A glutamate sits in a helix of our target, with prolines, a valine and a phenylalanine nearby: a negative charge in largely nonpolar company. The target is an Activator of Hsp90 ATPase homologue 1/2-like C-terminal domain-containing protein from Actinomycetes, and the design is a 76-residue minibinder.

Target sequence: MTSGRRSWRLSRLPSRTGSRMPMAEYATSIEIDAAPEVVFDYLTTEAGMTAWMGQHARLDPHPGGEFAVDIAGYAVRGEYLSVEPPTRVVVSWGIVGTSDLPVGASTVEFRLAAIARGTRLELIHSQLPDTAVAGHRYGWEHFVPRLAAAAAGTPFGPDPWRPMTE

Starting binder: MFTKNFKNKKAYYLYWKAFRPAVAAAVNPGSTRRSVLRALRRLLRAARRYASSGRQRRAARRSFRRLLRFYDRRNR

Modelled complex:
């Protein structure tokens, strides 16, 4: 399934600290042949997460709980901001050791709507600095189809993914 | 209030403890239909006891139906 609904919007958000860094939003959607409850499980369990994204995960899927995923050498860290079974998961998201996207600096929202044959997933990654947009688009274009396949019971197998630049 | 559908963290946690096994049972091809129904009934009981909204209780009934259909589709 190809998503033709991806969009990028560069937005400048007012900040009390006077930040001047441009912020962007990445959004995509996909239809998944699995119940929303099944897709939700892939977002909230360590075994589920590593079936489609990353090699190791430490997940405490409650508001304020730890969100930690190791993805091809990147240490993604943040926390669950909202966990609403079975329709919505929101995490904060940043990468250890980066100056433009520190731990918890951006937000990823997963919206799950039941449809006749499964789930429509909407993914919205907001507060993403301009310098991180291309890399995260590249990653999400890879990982979102893997989530859909895993949840539908037809996983792709081992993930050879590497960051866009080495 | 912890969320709009649960008054506190404990109620949310207890609902979650019923929710995860229900999903696990429905997706596991080794589950019997009886064991899936048992887990789904526990989810409905948890919704009645720990959810603070009718919206969440209705959502649990929808989850029951969707998970059972998911199991039945894959175990024909």
């Amino acid at each position: 399934m190809t998503s033709g609904r991806r969009s990028w919007r560069l937005s400048r958000l007012p900040s009390r600290t006077g930040s001047r860094m441009p912020m962007a939003e990445y959004a995509t959607s996909i239809e998944i042949d699995a119940a929303p409850e099944v897709v939700f499980d892939y977002l909230t369990t360590e075994a589920g997460m590593t079936a489609w994204m990353g090699q190791h995960a430490r997940l405490d899927p409650h508001p304020g709980g730890e969100f930690a995923v190791d993805i091809a050498g990147y240490a993604v860290r943040g926390e669950y901001l909202s966990v609403e079974p079975p329709t919505r998961v929101v995490v904060s998201w940043g990468i250890v050791g980066t100056s433009d996207l520190p731990v918890g600096a951006s937000t990823v929202e997963f919206r799950l709507a039941a449809i006749a044959r499964g789930t429509r997933l909407e993914l919205i990654h907001s507060q993403l600095p301009d310098t991180a947009v291309a890399g995260h688009r590249y990653g999400w274009e890879h990982f979102v189809p893997r989530l859909a396949a895993a949840a539908a019971g037809t996983p792709f197998g081992p993930d050879p993914w590497r960051p866009m630049t080495e | 209030m912890f969320t709009k559908n649960f008054k506190n963290k404990k109620a949310y946690y207890l609902y979650w403890k019923a929710f995860r096994p229900a999903v696990a049972a429905a997706v596991n091809p080794g589950s019997t239909r009886r064991s899936v129904l048992r887990a789904l009934r526990r989810l409905l009981r948890a919704a009645r006891r720990y959810a603070s909204s009718g919206r969440q209780r209705r959502a649990a009934r929808r989850s029951f139906r969707r998970l059972l259909r998911f199991y039945d589709r894959r175990n024909r």

The binder's first and third helices meet around that glutamate, Glu37. Each variant is built from and compared with the best design so far, the parent sequence. Every structure, gain, loss and tie here is computed rather than measured.

Should p.Phe19Tyr + p.Arg66Asn + p.Arg73Lys be avoided?

Prediction: Yes, modelled binding drops sharply. Binder Tyr19 loses target Pro86. Asn66 replaces a salt bridge to target Glu37 with a hydrogen bond and no longer reaches Pro36 or Ala114, while Lys73 keeps the salt bridge to target Asp33. This variant alone cannot apportion blame.

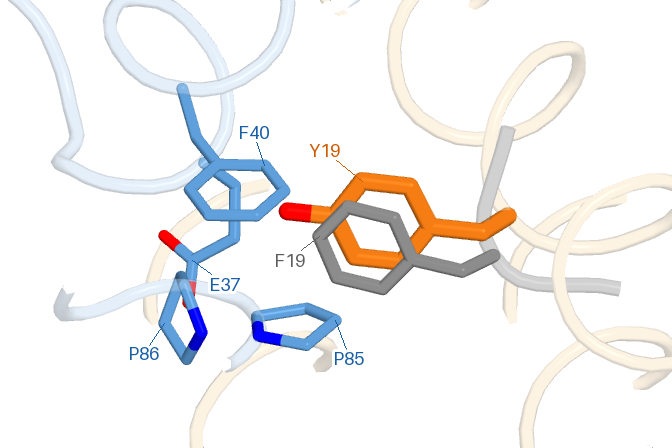
Position 19 in p.Phe19Tyr, with the old side chain gray, the new one orange, and target Glu37, Phe40, Pro85 and Pro86 blue. Dashes in these pictures mark polar contacts in a single prediction; the text goes by what most predictions agree on, which may be fewer bonds.

Is p.Ser63Lys + p.Arg66Met + p.Leu67Tyr predicted to bind more strongly?

Prediction: No, it appears to bind far more weakly. All three original side chains touch target Glu37, and with them replaced, the binder finds no reliable placement.

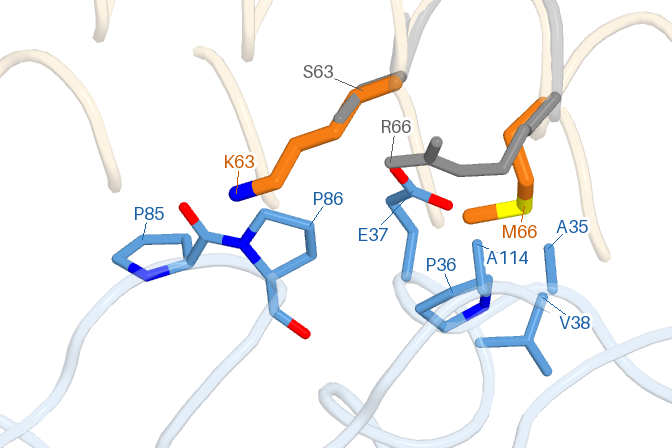
Changes p.Arg66Met and p.Ser63Lys, overlaid on the parent's pose near target Pro36, Glu37 and Pro86.

Does p.Gln56Met make the binder stick better?

Prediction: No, expected binding stays roughly where it was, and the parent sequence stands. Either side chain only grazes target Pro85 from the third helix, so the greasier methionine probably has little to bury.

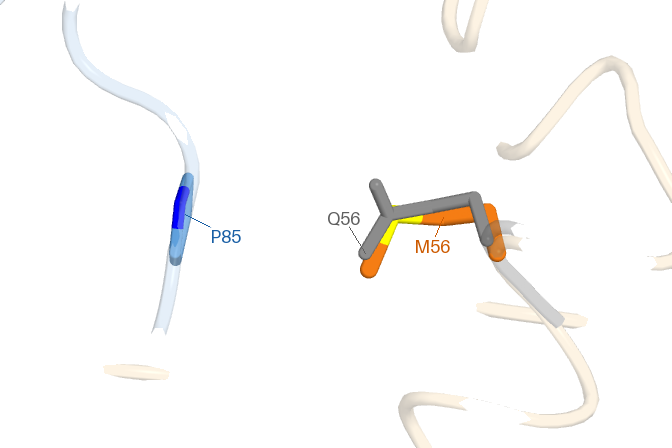
Change p.Gln56Met beside target Pro85.

Is p.Val23Tyr + p.Phe70Ile + p.Arg74Gln one to avoid?

Prediction: Yes, computed binding falls steeply. In the parent sequence, Val23 and Phe70 both rest against target Val38, and Arg74 hydrogen-bonds to the backbone of target Ala152. The variant has no dependable pose to show what replaces these contacts.

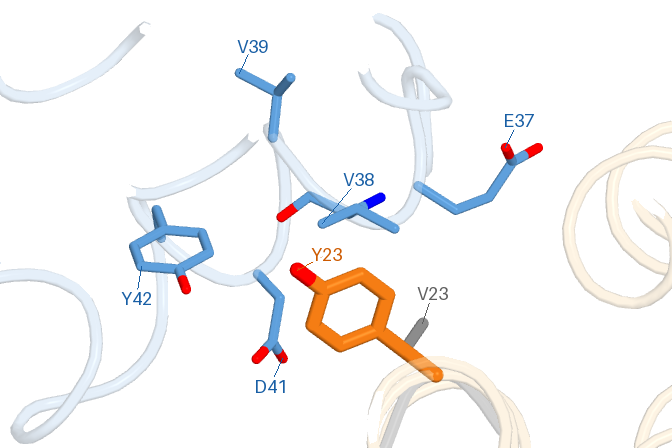
Change p.Val23Tyr, overlaid on the parent's pose near target Glu37, Val38 and Asp41.

Is p.Leu67Tyr alone expected to bind more strongly?

Prediction: No, it looks much weaker. Binder Leu67 lies against target Glu37, and with tyrosine there, the complex becomes uncertain. The ring may be too bulky for this spot.

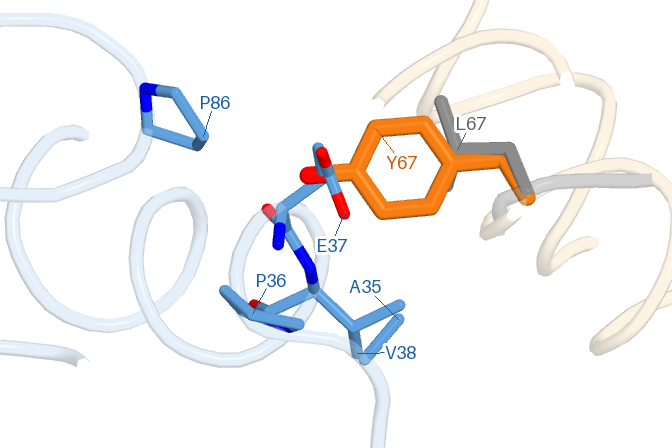
Change p.Leu67Tyr, overlaid on the parent's pose near target Glu37 and Val38.

Does p.Val23Leu + p.Arg73Phe + p.Arg74Asn improve the binder's grip?

Prediction: No, modelled binding gets much worse. Leu23 keeps valine's partners, but the arginines' salt bridge to target Asp33 and hydrogen bond to Ala152 disappear. Binder Val27 also leaves target Val38, and binder Phe70 leaves target Ala34. Lost polar anchors or leucine's extra bulk could be responsible.

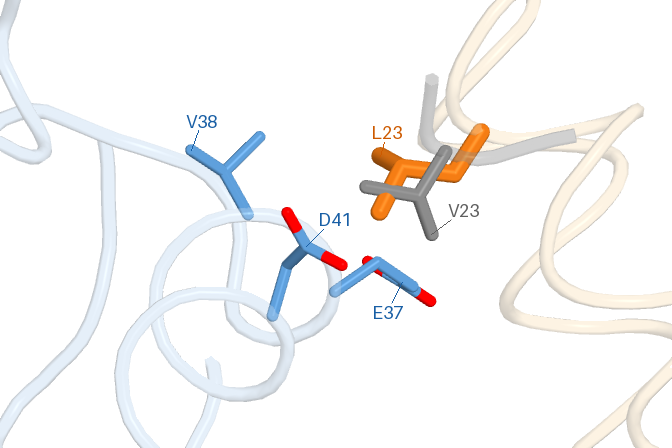
Change p.Val23Leu with target Glu37, Val38 and Asp41.

Should p.Phe70Ile be avoided on its own?

Prediction: Yes, expected binding drops heavily. The third-helix phenylalanine covers target Ala34 and Val38, whereas isoleucine touches only Ala35, and binder Arg66 loses target Ala114. A shorter, branched side chain apparently cannot span this nonpolar patch.

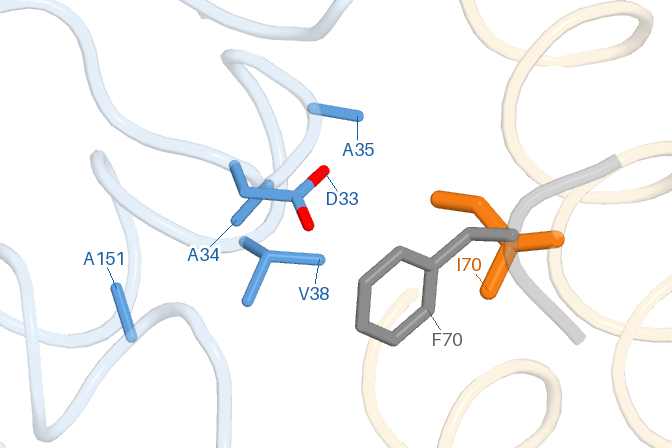
Change p.Phe70Ile with target Ala34, Ala35 and Val38.

Is the p.Phe70Tyr variant predicted to bind more tightly?

Prediction: No, it appears comparable and is not kept. The ring still covers target Ala34 and Val38, which is probably what counts. A new hydrogen bond to the backbone of target Ala151 brings no net benefit, and binder Phe2 loses target Pro63.

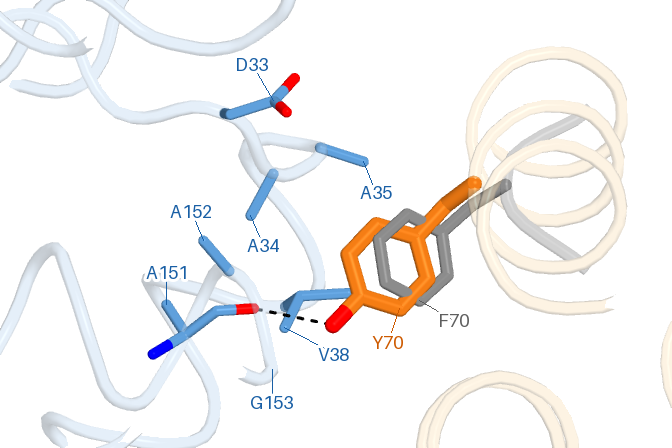
Change p.Phe70Tyr with target Ala34, Val38 and Ala151.

Does p.Ser63Tyr help the binder stick?

Prediction: No, computed binding is far worse. The small third-helix serine tucks against target Glu37 and hydrogen-bonds to it. Tyrosine yields no trustworthy pose: it also has a hydroxyl, but on a ring that likely does not fit.

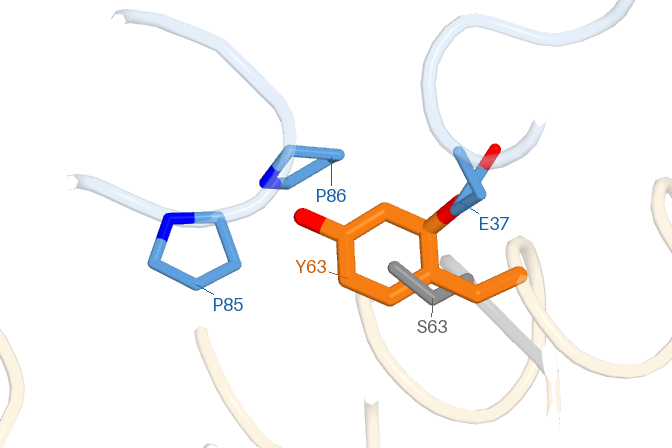
Change p.Ser63Tyr with target Glu37, Pro85 and Pro86.

Should we steer clear of p.Trp16Tyr?

Prediction: No, it boosts modelled binding and joins the parent sequence. In the first helix, tryptophan leans on target Phe40, Thr44 and Pro61. Tyrosine gives up Phe40 but hydrogen-bonds to both the backbone and side chain of Thr44, suggesting that this spot suits a ring with a polar tip. Binder Tyr12 also gains contact with target Pro85.

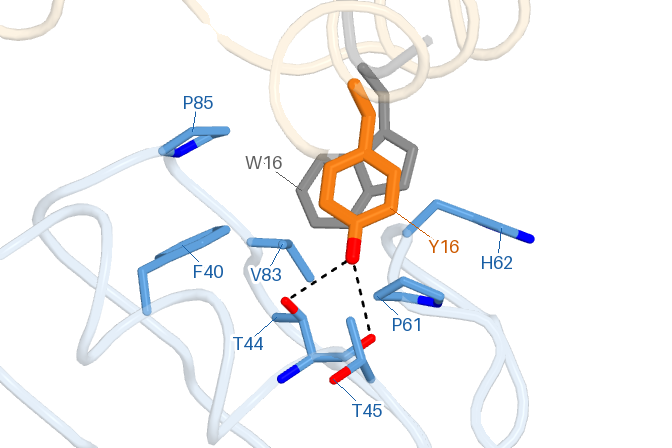
Change p.Trp16Tyr with target Phe40, Thr44 and Pro61.

Is p.Tyr16Lys + p.Tyr50His + p.Arg66His expected to bind more strongly?

Prediction: No, it appears far weaker. The binder shifts: Lys16 leaves target Thr44 and Pro61 for Asp33 and Ala152, while His66 moves from around target Glu37 to Ala47, Thr50 and Ala51. Position 50, in the binder's second helix, has no lasting contact either way. Losing the Tyr16 anchor is a plausible cause, though it is not isolated.

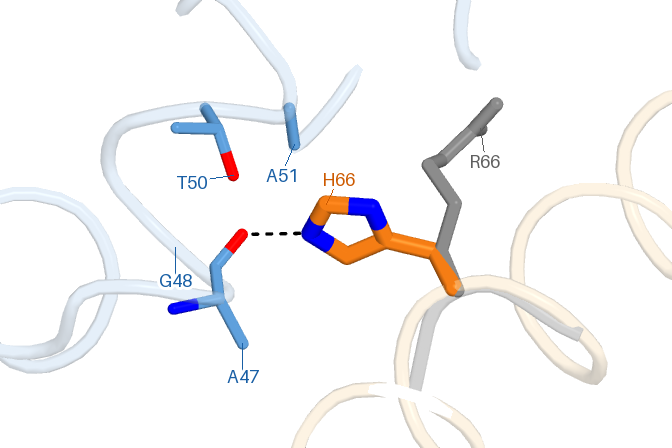
Change p.Arg66His near target Ala47, Thr50 and Ala51, with the old binder overlaid on the new pose.

Does p.Tyr12Phe make the binder hold on better?

Prediction: No, estimated binding is about level, so the parent sequence stays. Dropping the hydroxyl removes a hydrogen bond to the backbone of target Pro61, but the ring keeps His62, Val83 and Pro85 and adds Pro63. Packing seems to be this position's main job.

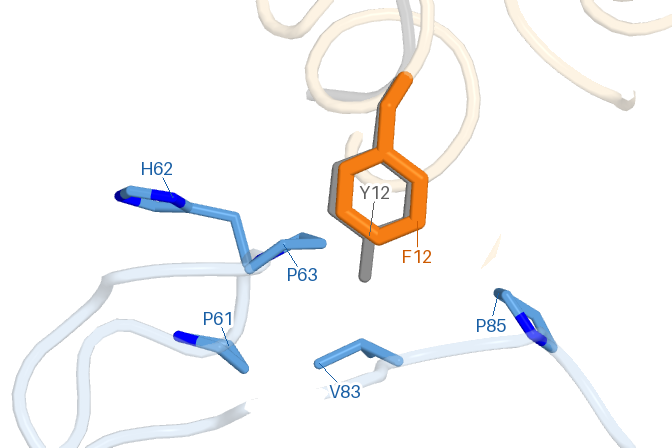
Change p.Tyr12Phe with target Pro61, His62, Pro63 and Val83.

Should p.Phe19Tyr by itself be avoided?

Prediction: Yes, computed binding plunges. The first-helix ring still meets target Glu37, Phe40 and Pro85 but again loses Pro86. Binder Tyr12 and Tyr15 come off target Pro85, and binder Arg20 off target Thr45. A hydroxyl may be hard to house in this mostly nonpolar spot, nudging the helix away.

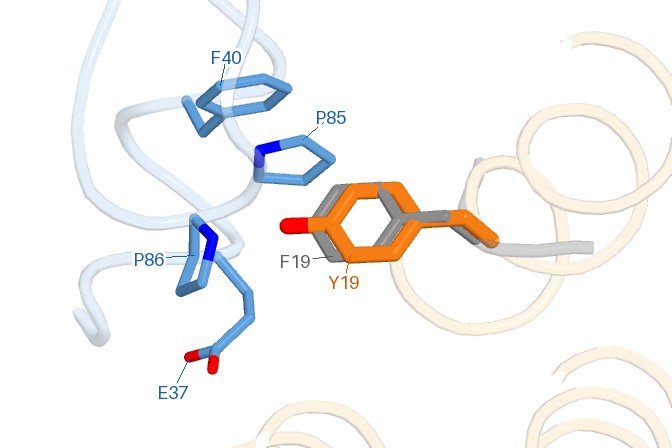
Change p.Phe19Tyr with target Glu37, Phe40, Pro85 and Pro86.

Is the p.Arg66Lys variant predicted to bind more strongly?

Prediction: No, it looks much weaker. Arginine forms a salt bridge with target Glu37 and lies along Pro36 and Ala114, while lysine merely brushes that area. New hydrogen bonds from binder Tyr13 to target Asp60 and His62 do not compensate. Positive charge alone seems insufficient.

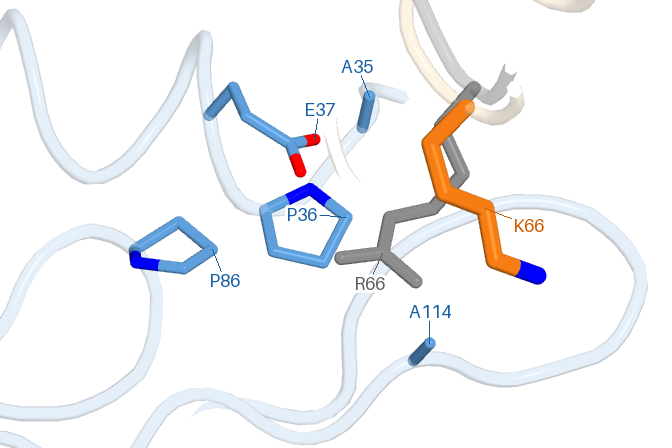
Change p.Arg66Lys with target Pro36, Glu37 and Ala114.

Does p.Pro21Arg make the binder stick better?

Prediction: Yes, modelled binding improves, and the change is carried forward. Neither residue keeps contact with the target, so direct interactions do not explain it, though binder Lys9 gains a hydrogen bond to target His62. Proline cannot donate a backbone hydrogen bond, so replacing it may steady the first helix.

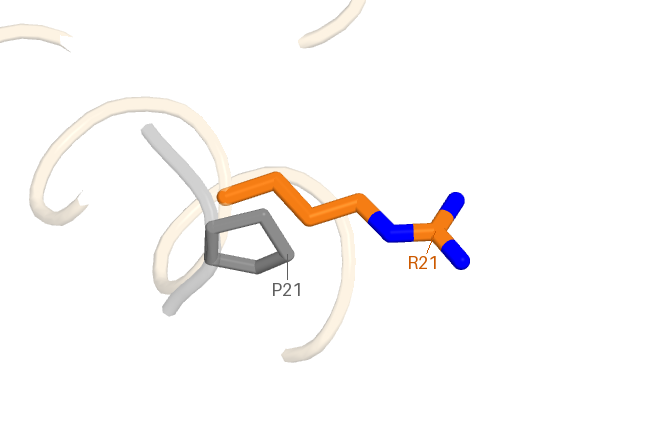
Change p.Pro21Arg, with no target residue near enough to draw.

Is p.Tyr12Phe + p.Leu14Lys + p.Arg66His one to avoid?

Prediction: No, expected binding rises, and all three enter the parent sequence. Phe12 trades the hydrogen bond to target Pro61 for packing against it and Pro85, while Lys14 has no stable target partner. His66 hydrogen-bonds to target Glu37 and keeps Ala114, giving up the salt bridge and Pro36.

Elsewhere, binder Tyr13 reaches target Pro61, binder Phe70 adds target Ala35, and binder Arg74 forms a salt bridge with target Asp33, although Lys9 loses its hydrogen bond to target His62. No single change can claim the credit.

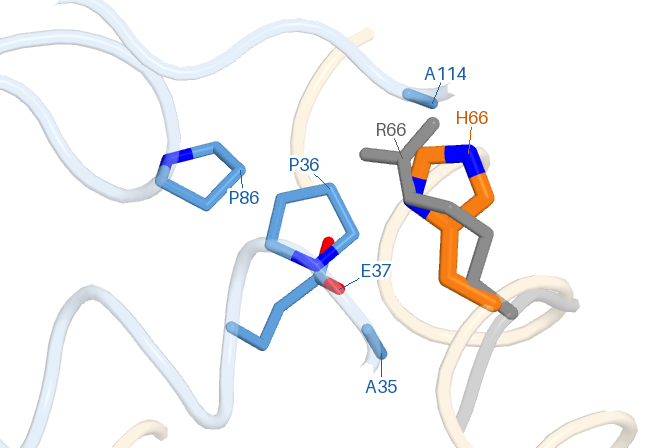
Change p.Arg66His with target Pro36, Glu37 and Ala114.

Is p.Phe12Val + p.Ala59Ile + p.His66Tyr predicted to bind more tightly?

Prediction: No, it appears far weaker. Valine removes the ring lying on target Pro61 and His62, isoleucine adds bulk where alanine skims target Pro85 and Pro86, and tyrosine replaces a partner of target Glu37. No convincing pose emerges, so the cause remains open.

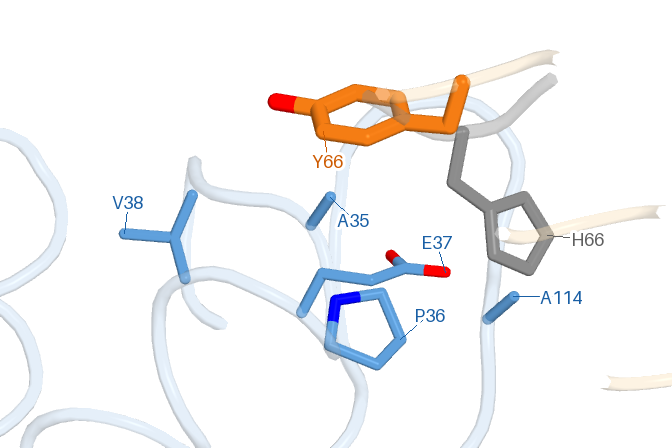
Change p.His66Tyr, overlaid on the parent's pose near target Pro36, Glu37 and Ala114.

The best design overall carries p.Tyr12Phe + p.Leu14Lys + p.Trp16Tyr + p.Pro21Arg + p.Arg66His. It is predicted to bind far better than the starting design, with a confidently modelled interface.

Final binder: MFTKNFKNKKAFYKYYKAFRRAVAAAVNPGSTRRSVLRALRRLLRAARRYASSGRQRRAARRSFRHLLRFYDRRNR

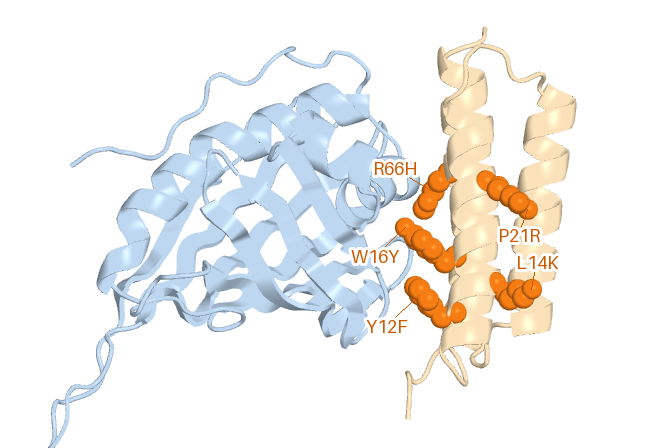
The final complex, with the target pale blue, the binder pale orange and side chains that differ from the start as orange spheres.

So what does this target want? Along the binder's first helix, the predictions favor aromatic rings matched to their surroundings: phenylalanine at 19 against target Phe40, Pro85 and Pro86, tyrosine at 16 to hydrogen-bond with target Thr44, and either ring at 12 beside target His62. They also prefer arginine to proline at 21, away from the interface.

Along the third helix, they favor surrounding target Glu37 with binder Ser63, Leu67 and a histidine or arginine at 66 that also rests on target Ala114. Position 70 suits phenylalanine or tyrosine over target Ala34 and Val38. The best design also retains Val23 against target Val38, and Arg73 and Arg74 facing target Asp33, though none was changed alone.

The predictions argue against tyrosine at binder positions 19, 63 or 67, isoleucine at 70 and lysine at 66. On this surface, even a conservative swap needs checking for shape and fit.